The target is a metal-binding protein from Vibrio, or possibly one domain of it. The site combines a largely helical surface, including T53, F54, I56, S57 and K58, with loop residues such as S42, Q43 and E59 and strand residues such as L68.

Target sequence: MSNSTHGHRVMELLRDSTLTLEALQQEVNHRFGASTRFHTCSQQDLTLTQLMTFLISKEKVVEVDAGLTLNQEKICHH

The binder is an antibody Fv, numbered sequentially along each chain.

Starting design: VH: QVQLVQSGAEMKKPGASVKVSCKASGYSITRRLIHWVRQAPGQGLEWMGWIAAALNETNYAQKFQDWVTMTRDTSINTAYMELRLRSDDTAVYYCARTSTDDDGWDSADWGQGTLVTVSS VL: DIQMTQSPSFLSASVGDRVTITCRASQGINNLLAWYQQKPGKAPKLLIYAASSLQRGVPSRFGGSGSGTEFTLTISSLQPEDFATYYCQQAIQFPLTFGPGTKVEIK

All structures and effects described here are computed predictions for the interface, and none has been measured. Each mutant is made from, and compared with, the current lead, initially the starting design.

## Mutant 1: heavy-chain A54 and W105

The first mutant combines heavy-chain A54→I and W105→G. The alanine, in CDR-H2, rests against target I56, while the tryptophan, in CDR-H3, lies against target Q43 and F54.

All told, this variant is predicted to bind much more weakly, and it cannot be placed reliably on the target. Removing the ring may leave a gap, and isoleucine may crowd I56, but the two effects cannot be separated.

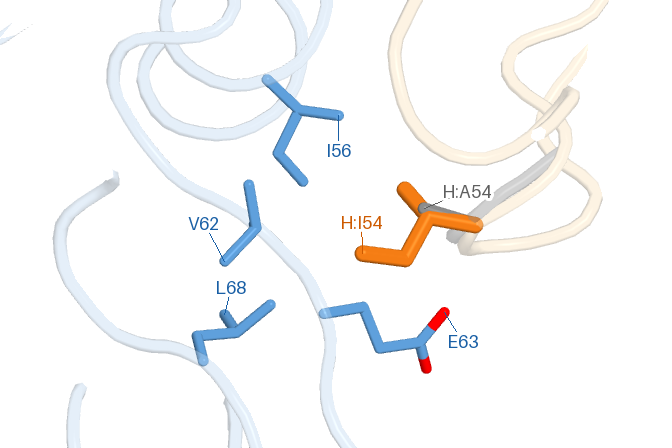
Heavy-chain A54→I overlaid on the earlier pose near target I56, V62, E63 and L68, with the old side chain gray, the new one orange and target residues blue. Here and below, any dashes link polar atoms that lie close in one sampled model; the description keeps to bonds found in a majority of the models.

## Mutant 2: heavy-chain T98 and T100

Heavy-chain T98→S and T100→V both fall in CDR-H3. T98 only grazes target S57 and K58, whereas T100 contacts target K58 and E59 and hydrogen-bonds to K74.

In this variant, predicted binding is about as strong as in the current lead, which stays. The serine makes no lasting contact. Valine, shaped like threonine but lacking its hydroxyl, keeps the packing and loses the hydrogen bond, suggesting that shape matters more here than the link to K74.

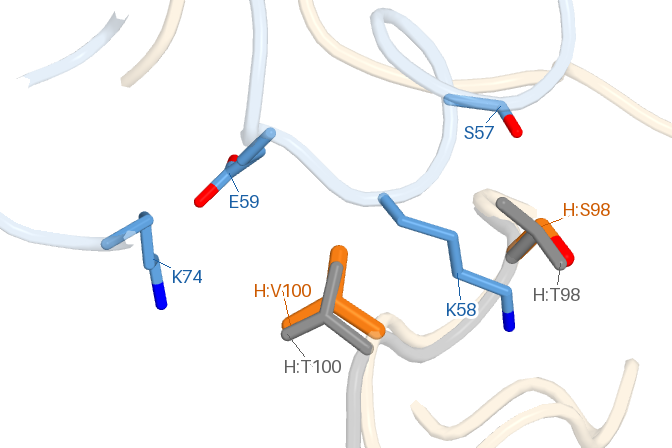
Heavy-chain T100→V and T98→S with target S57, K58, E59 and K74.

## Mutant 3: heavy-chain L33 and L55

Heavy-chain L33→I and L55→I move the branch point of two leucines. L33, in CDR-H1, sits against target S57, and L55, in CDR-H2, against target M52 and I56.

In this binder, the pair does not appreciably alter predicted binding and is not retained. Heavy-chain I33 still meets S57, while I55 keeps I56 and trades M52 for target L21 and L68. Heavy-chain W105 gains contact with S57, but R31 loses its packing and salt bridge with target E59, and T100 its bond to K74. Both mutated positions appear to tolerate an aliphatic residue of equal size.

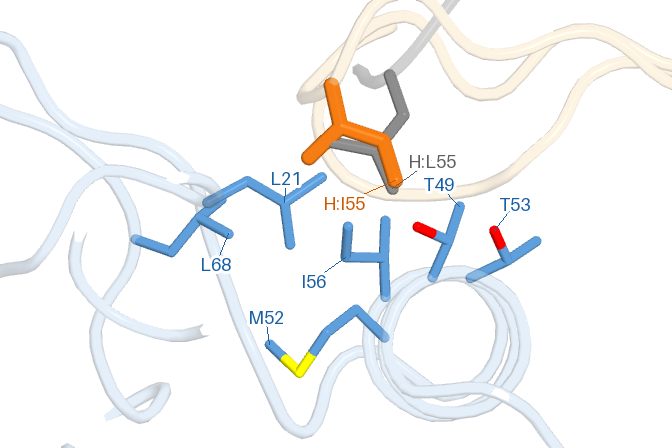
Heavy-chain L55→I with target L21, M52, I56 and L68.

## Mutant 4: light-chain I92

Light-chain I92→Y places an aromatic ring in CDR-L3, where the isoleucine only brushes target Q43.

With tyrosine in place, the binder plausibly binds less well, according to the prediction, and the mutation is dropped. No dependable pose emerges, and so marginal an original contact does not explain the loss.

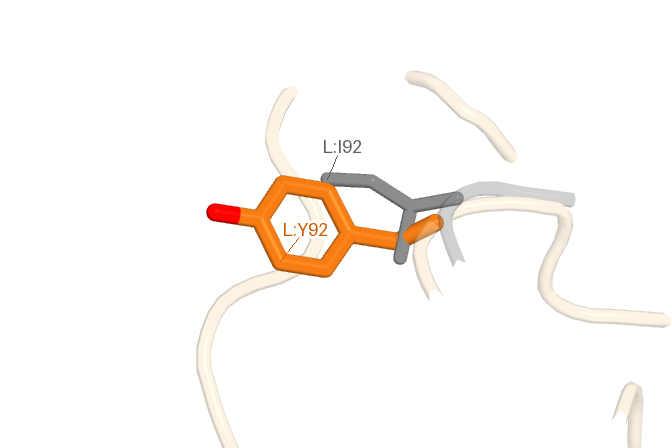
Light-chain I92→Y overlaid on the earlier pose, with no target residue close enough to be drawn.

## Mutant 5: heavy-chain R32 and L33

Heavy-chain R32→Y and L33→F make neighboring CDR-H1 residues aromatic. The arginine lies against target E59 and forms a salt bridge with it, and the leucine touches target S57.

What follows is a large predicted impairment, with the binder's placement left uncertain. The lost charge pair, crowding at the helix, or both could be responsible.

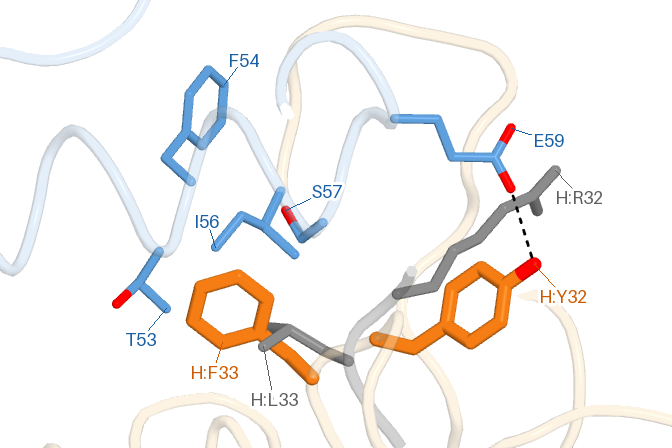
Heavy-chain R32→Y and L33→F with target T53, F54, I56, S57 and E59.

## Mutant 6: heavy-chain R31 and W50

This mutant carries heavy-chain R31→V and W50→Y. R31, in CDR-H1, contacts target E59 and forms a salt bridge with it, while W50, in CDR-H2, covers target T53.

Overall, the variant is predicted to bind much as the current lead does, and is set aside. Valine still touches E59, but tyrosine hardly reaches T53. Heavy-chain D103 gains a backbone hydrogen bond to target S42, while R32 loses its packing on E59 and T100 its bond to K74. The salt bridge from heavy-chain R31 therefore seems dispensable.

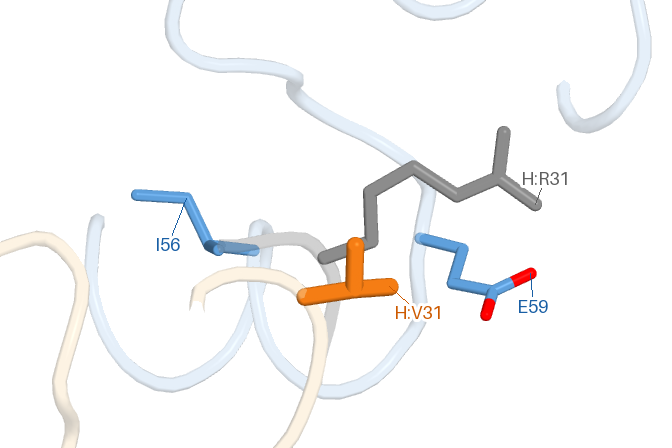
Heavy-chain R31→V with target I56 and E59.

## Mutant 7: heavy-chain D103 and G104

Heavy-chain D103→I and G104→Y add hydrophobic bulk to CDR-H3. The aspartate nestles against target S42 and F54, and the glycine backbone hydrogen-bonds to target K58.

The computed association is far weaker than in the current lead, and no credible pose is found. Glycine permits backbone angles that other residues disfavor, so the loop may be distorted, although losing the aspartate could also contribute.

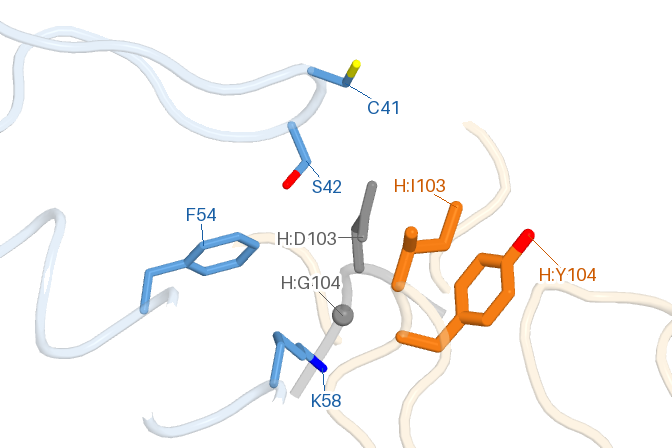
Heavy-chain D103→I and G104→Y overlaid on the earlier pose near target C41, S42, F54 and K58.

## Mutant 8: heavy-chain L55

Heavy-chain L55→Y changes the leucine that lies against target M52 and I56.

The mutation reduces predicted binding and leaves the pose unresolved. Since isoleucine is tolerated here in mutant 3, this hydrophobic patch probably suits a compact aliphatic group better than a long ring with a polar tip.

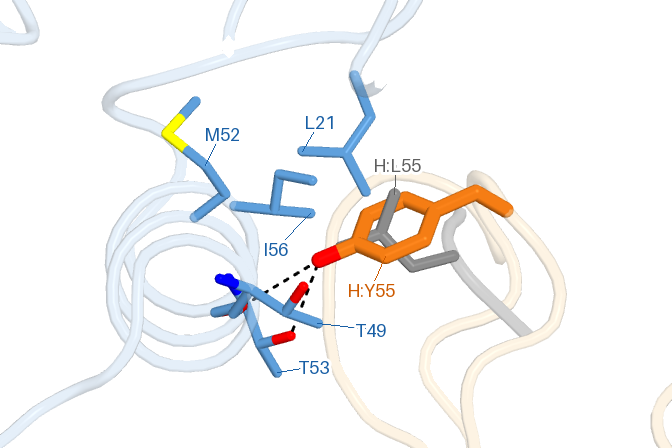
Heavy-chain L55→Y with target L21, T49, M52, T53 and I56.

## Mutant 9: heavy-chain G104

Heavy-chain G104→P alters only the glycine whose backbone bonds to target K58.

With proline in place, the binder is expected to bind far worse, and its position on the target is unclear. Proline restricts the backbone and has no amide hydrogen. Together with mutant 7, this suggests that the loop needs the flexibility or small size of glycine.

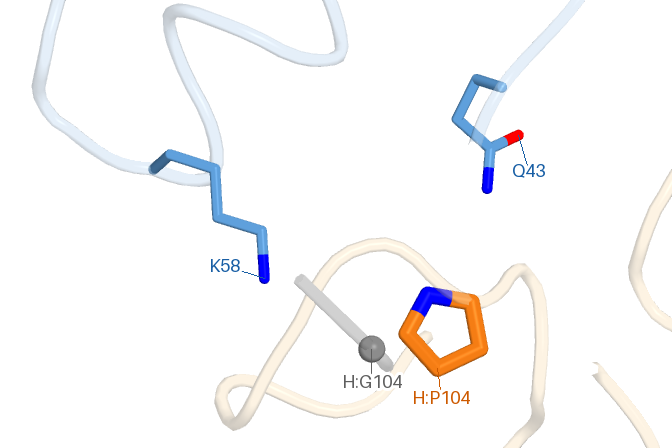
Heavy-chain G104→P with target Q43 and K58.

## Mutant 10: heavy-chain L33 and light-chain I92

Heavy-chain L33→Y is paired with light-chain I92→L. The original residues rest on target S57 and skim target Q43, respectively.

The predicted consequence is severe impairment, without a trustworthy pose. As in mutant 5, a ring at heavy-chain position 33 may be too large, but the light-chain mutation cannot be excluded as a cause.

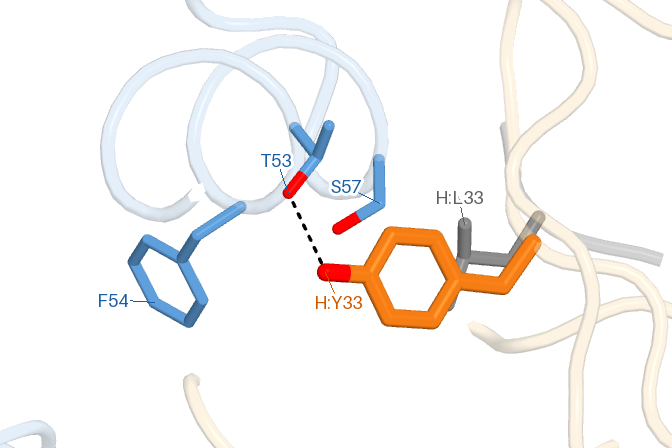
Heavy-chain L33→Y with target T53, F54 and S57.

## Mutant 11: heavy-chain W105

Heavy-chain W105→T replaces the ring lying against target Q43 and F54 with a small polar side chain.

This variant is predicted to bind much more weakly and adopts no reliable pose. The effect belongs to this position alone and agrees with mutant 1: a short residue probably cannot cover the surface beside F54.

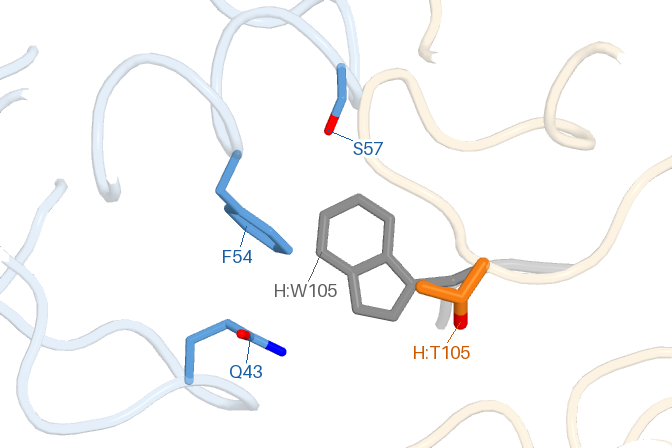
Heavy-chain W105→T overlaid on the earlier pose near target Q43, F54 and S57.

## Mutant 12: heavy-chain S99 and W105

Heavy-chain S99→N accompanies W105→F. The serine makes a backbone hydrogen bond to target K58, and the tryptophan contacts target Q43 and F54.

In this variant, modelled binding is stronger, and it becomes the current lead. Both new residues preserve their predecessors' contacts. Heavy-chain D102 gains a salt bridge with K58, while D103 gains a backbone hydrogen bond to target S42 and loses contact with F54. A smaller ring may maintain aromatic packing while letting the loop settle, though neither mutation can be credited alone.

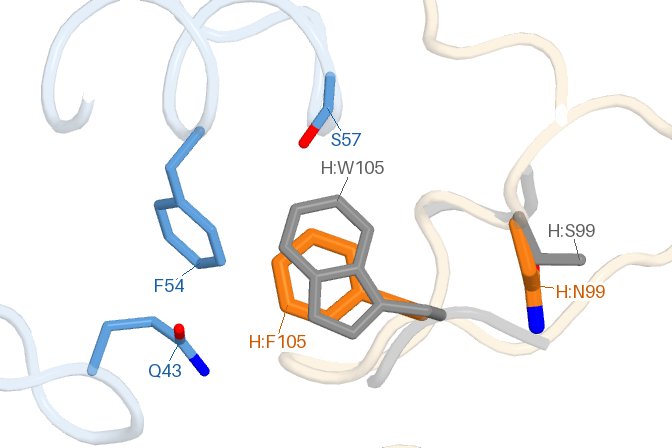
Heavy-chain W105→F and S99→N with target Q43, F54 and S57.

## Mutant 13: heavy-chain R31 and D102

Heavy-chain R31→Y and D102→E are introduced together. In the current lead, R31 touches target E59, and D102 holds target K58 through a backbone hydrogen bond and a salt bridge.

The pair sharply reduces predicted binding, leaving no convincing pose. Mutant 6 tolerates loss of the arginine, so the likelier causes are the bulk of tyrosine or the extra length of glutamate, which could misplace its charge.

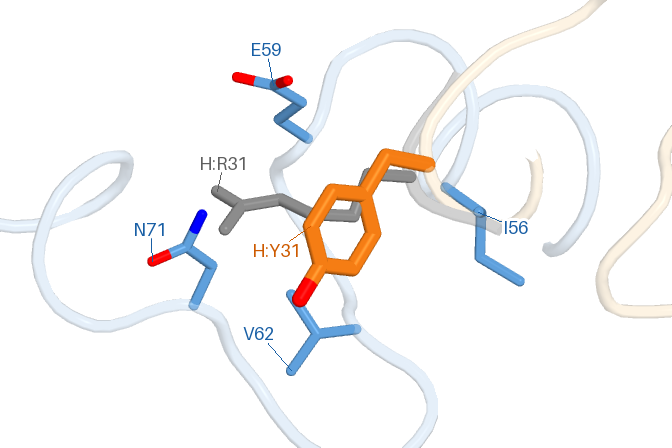
Heavy-chain R31→Y with target I56, E59, V62 and N71.

## Mutant 14: heavy-chain A52 and A108

This mutant combines heavy-chain A52→N in CDR-H2 with A108→D in CDR-H3. A52 scarcely reaches target T53, and A108 has no persistent target contact.

With both in place, the binder is predicted to bind better and becomes the current lead. The asparagine hydrogen-bonds to T53 and packs against T53 and I56, while the aspartate makes no steady contact. Heavy-chain L33 gains T53, L55 exchanges target M52 for L68, and D103 loses its bond to S42. An amide reaching the threonine offers a plausible explanation, but an indirect contribution from the aspartate remains possible.

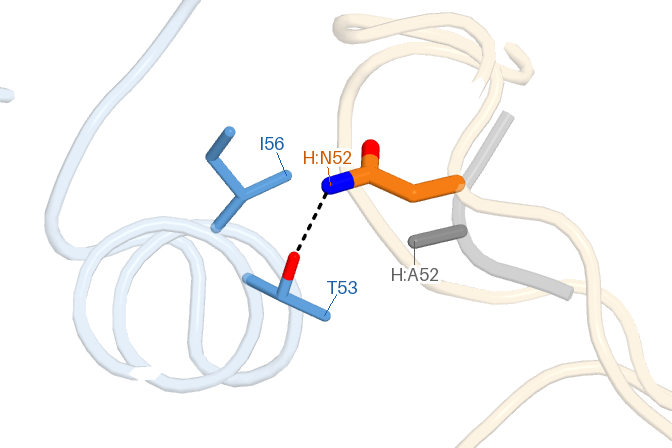
Heavy-chain A52→N with target T53 and I56.

## Mutant 15: heavy-chain L33

Heavy-chain L33→Y is now made alone, where the leucine contacts target T53 and S57.

The result is a large predicted impairment, and the binder cannot be confidently positioned. Tyrosine alone thus suffices in this background. With mutants 3, 5 and 10, this points to a space against the helix that accepts leucine or isoleucine but is too tight for a ring.

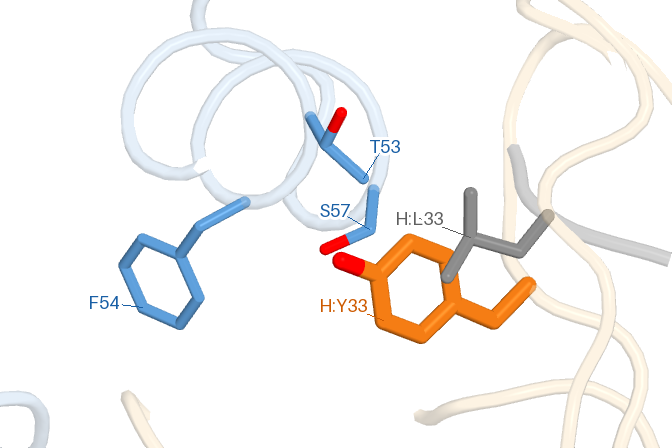
Heavy-chain L33→Y with target T53, F54 and S57.

## Mutant 16: heavy-chain D106

Heavy-chain D106→A removes a charge from CDR-H3 at a position with no stable target contact.

All told, this variant is predicted to bind more strongly and becomes the current lead. The alanine makes no steady contact either, while heavy-chain L33 loses T53 and D102 loses its salt bridge with K58. These contacts do not explain the gain, which might instead reflect reduced repulsion within an acidic loop.

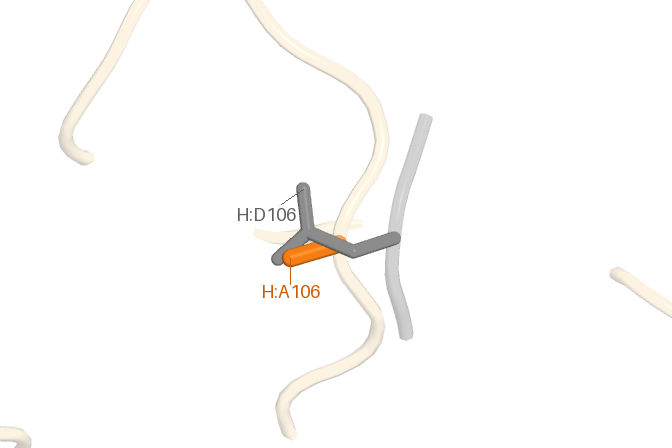
Heavy-chain D106→A, with no target residue close enough to be drawn.

## The resulting design

Mutant 16 is the best design overall, carrying heavy-chain A52→N, S99→N, W105→F, D106→A and A108→D with an unchanged light chain. Its predicted binding is far better than that of the starting design, although the interface is modelled with only moderate confidence.

Final design: VH: QVQLVQSGAEMKKPGASVKVSCKASGYSITRRLIHWVRQAPGQGLEWMGWINAALNETNYAQKFQDWVTMTRDTSINTAYMELRLRSDDTAVYYCARTNTDDDGFASDDWGQGTLVTVSS VL: DIQMTQSPSFLSASVGDRVTITCRASQGINNLLAWYQQKPGKAPKLLIYAASSLQRGVPSRFGGSGSGTEFTLTISSLQPEDFATYYCQQAIQFPLTFGPGTKVEIK

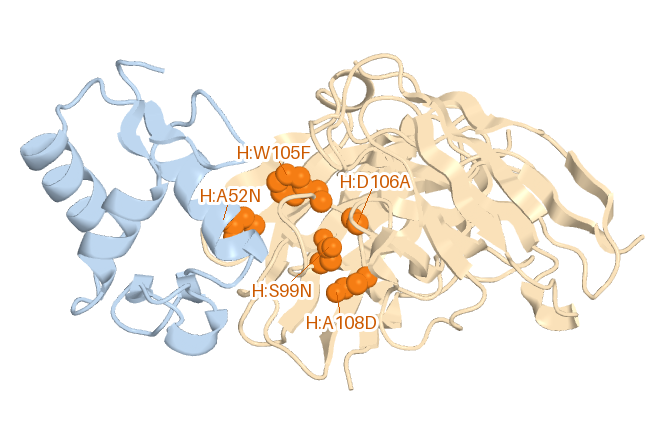
The whole final complex, with the target pale blue, the binder pale orange and side chains that differ from the start shown as orange spheres.

## What the target favors

The predictions favor an interface carried by the heavy chain. In CDR-H3, they favor an aromatic residue at position 105 against target Q43 and F54, and glycine at 104, whose backbone joins those of N99 and D102 in bonding to target K58. Along the target helix, they favor medium aliphatic residues at heavy-chain 33, against S57, and 55, against I56 and L68. Heavy-chain N52 supplies a hydrogen bond to target T53 and R32 a salt bridge to target E59, although neither is tested alone and R32 also lies near the like charge of target K74. Away from direct contact, alanine is preferred to aspartate at heavy-chain 106.

The predictions disfavor rings at heavy-chain 33 and 55, tyrosine at light-chain 92, replacement of heavy-chain G104, and small residues at heavy-chain 105.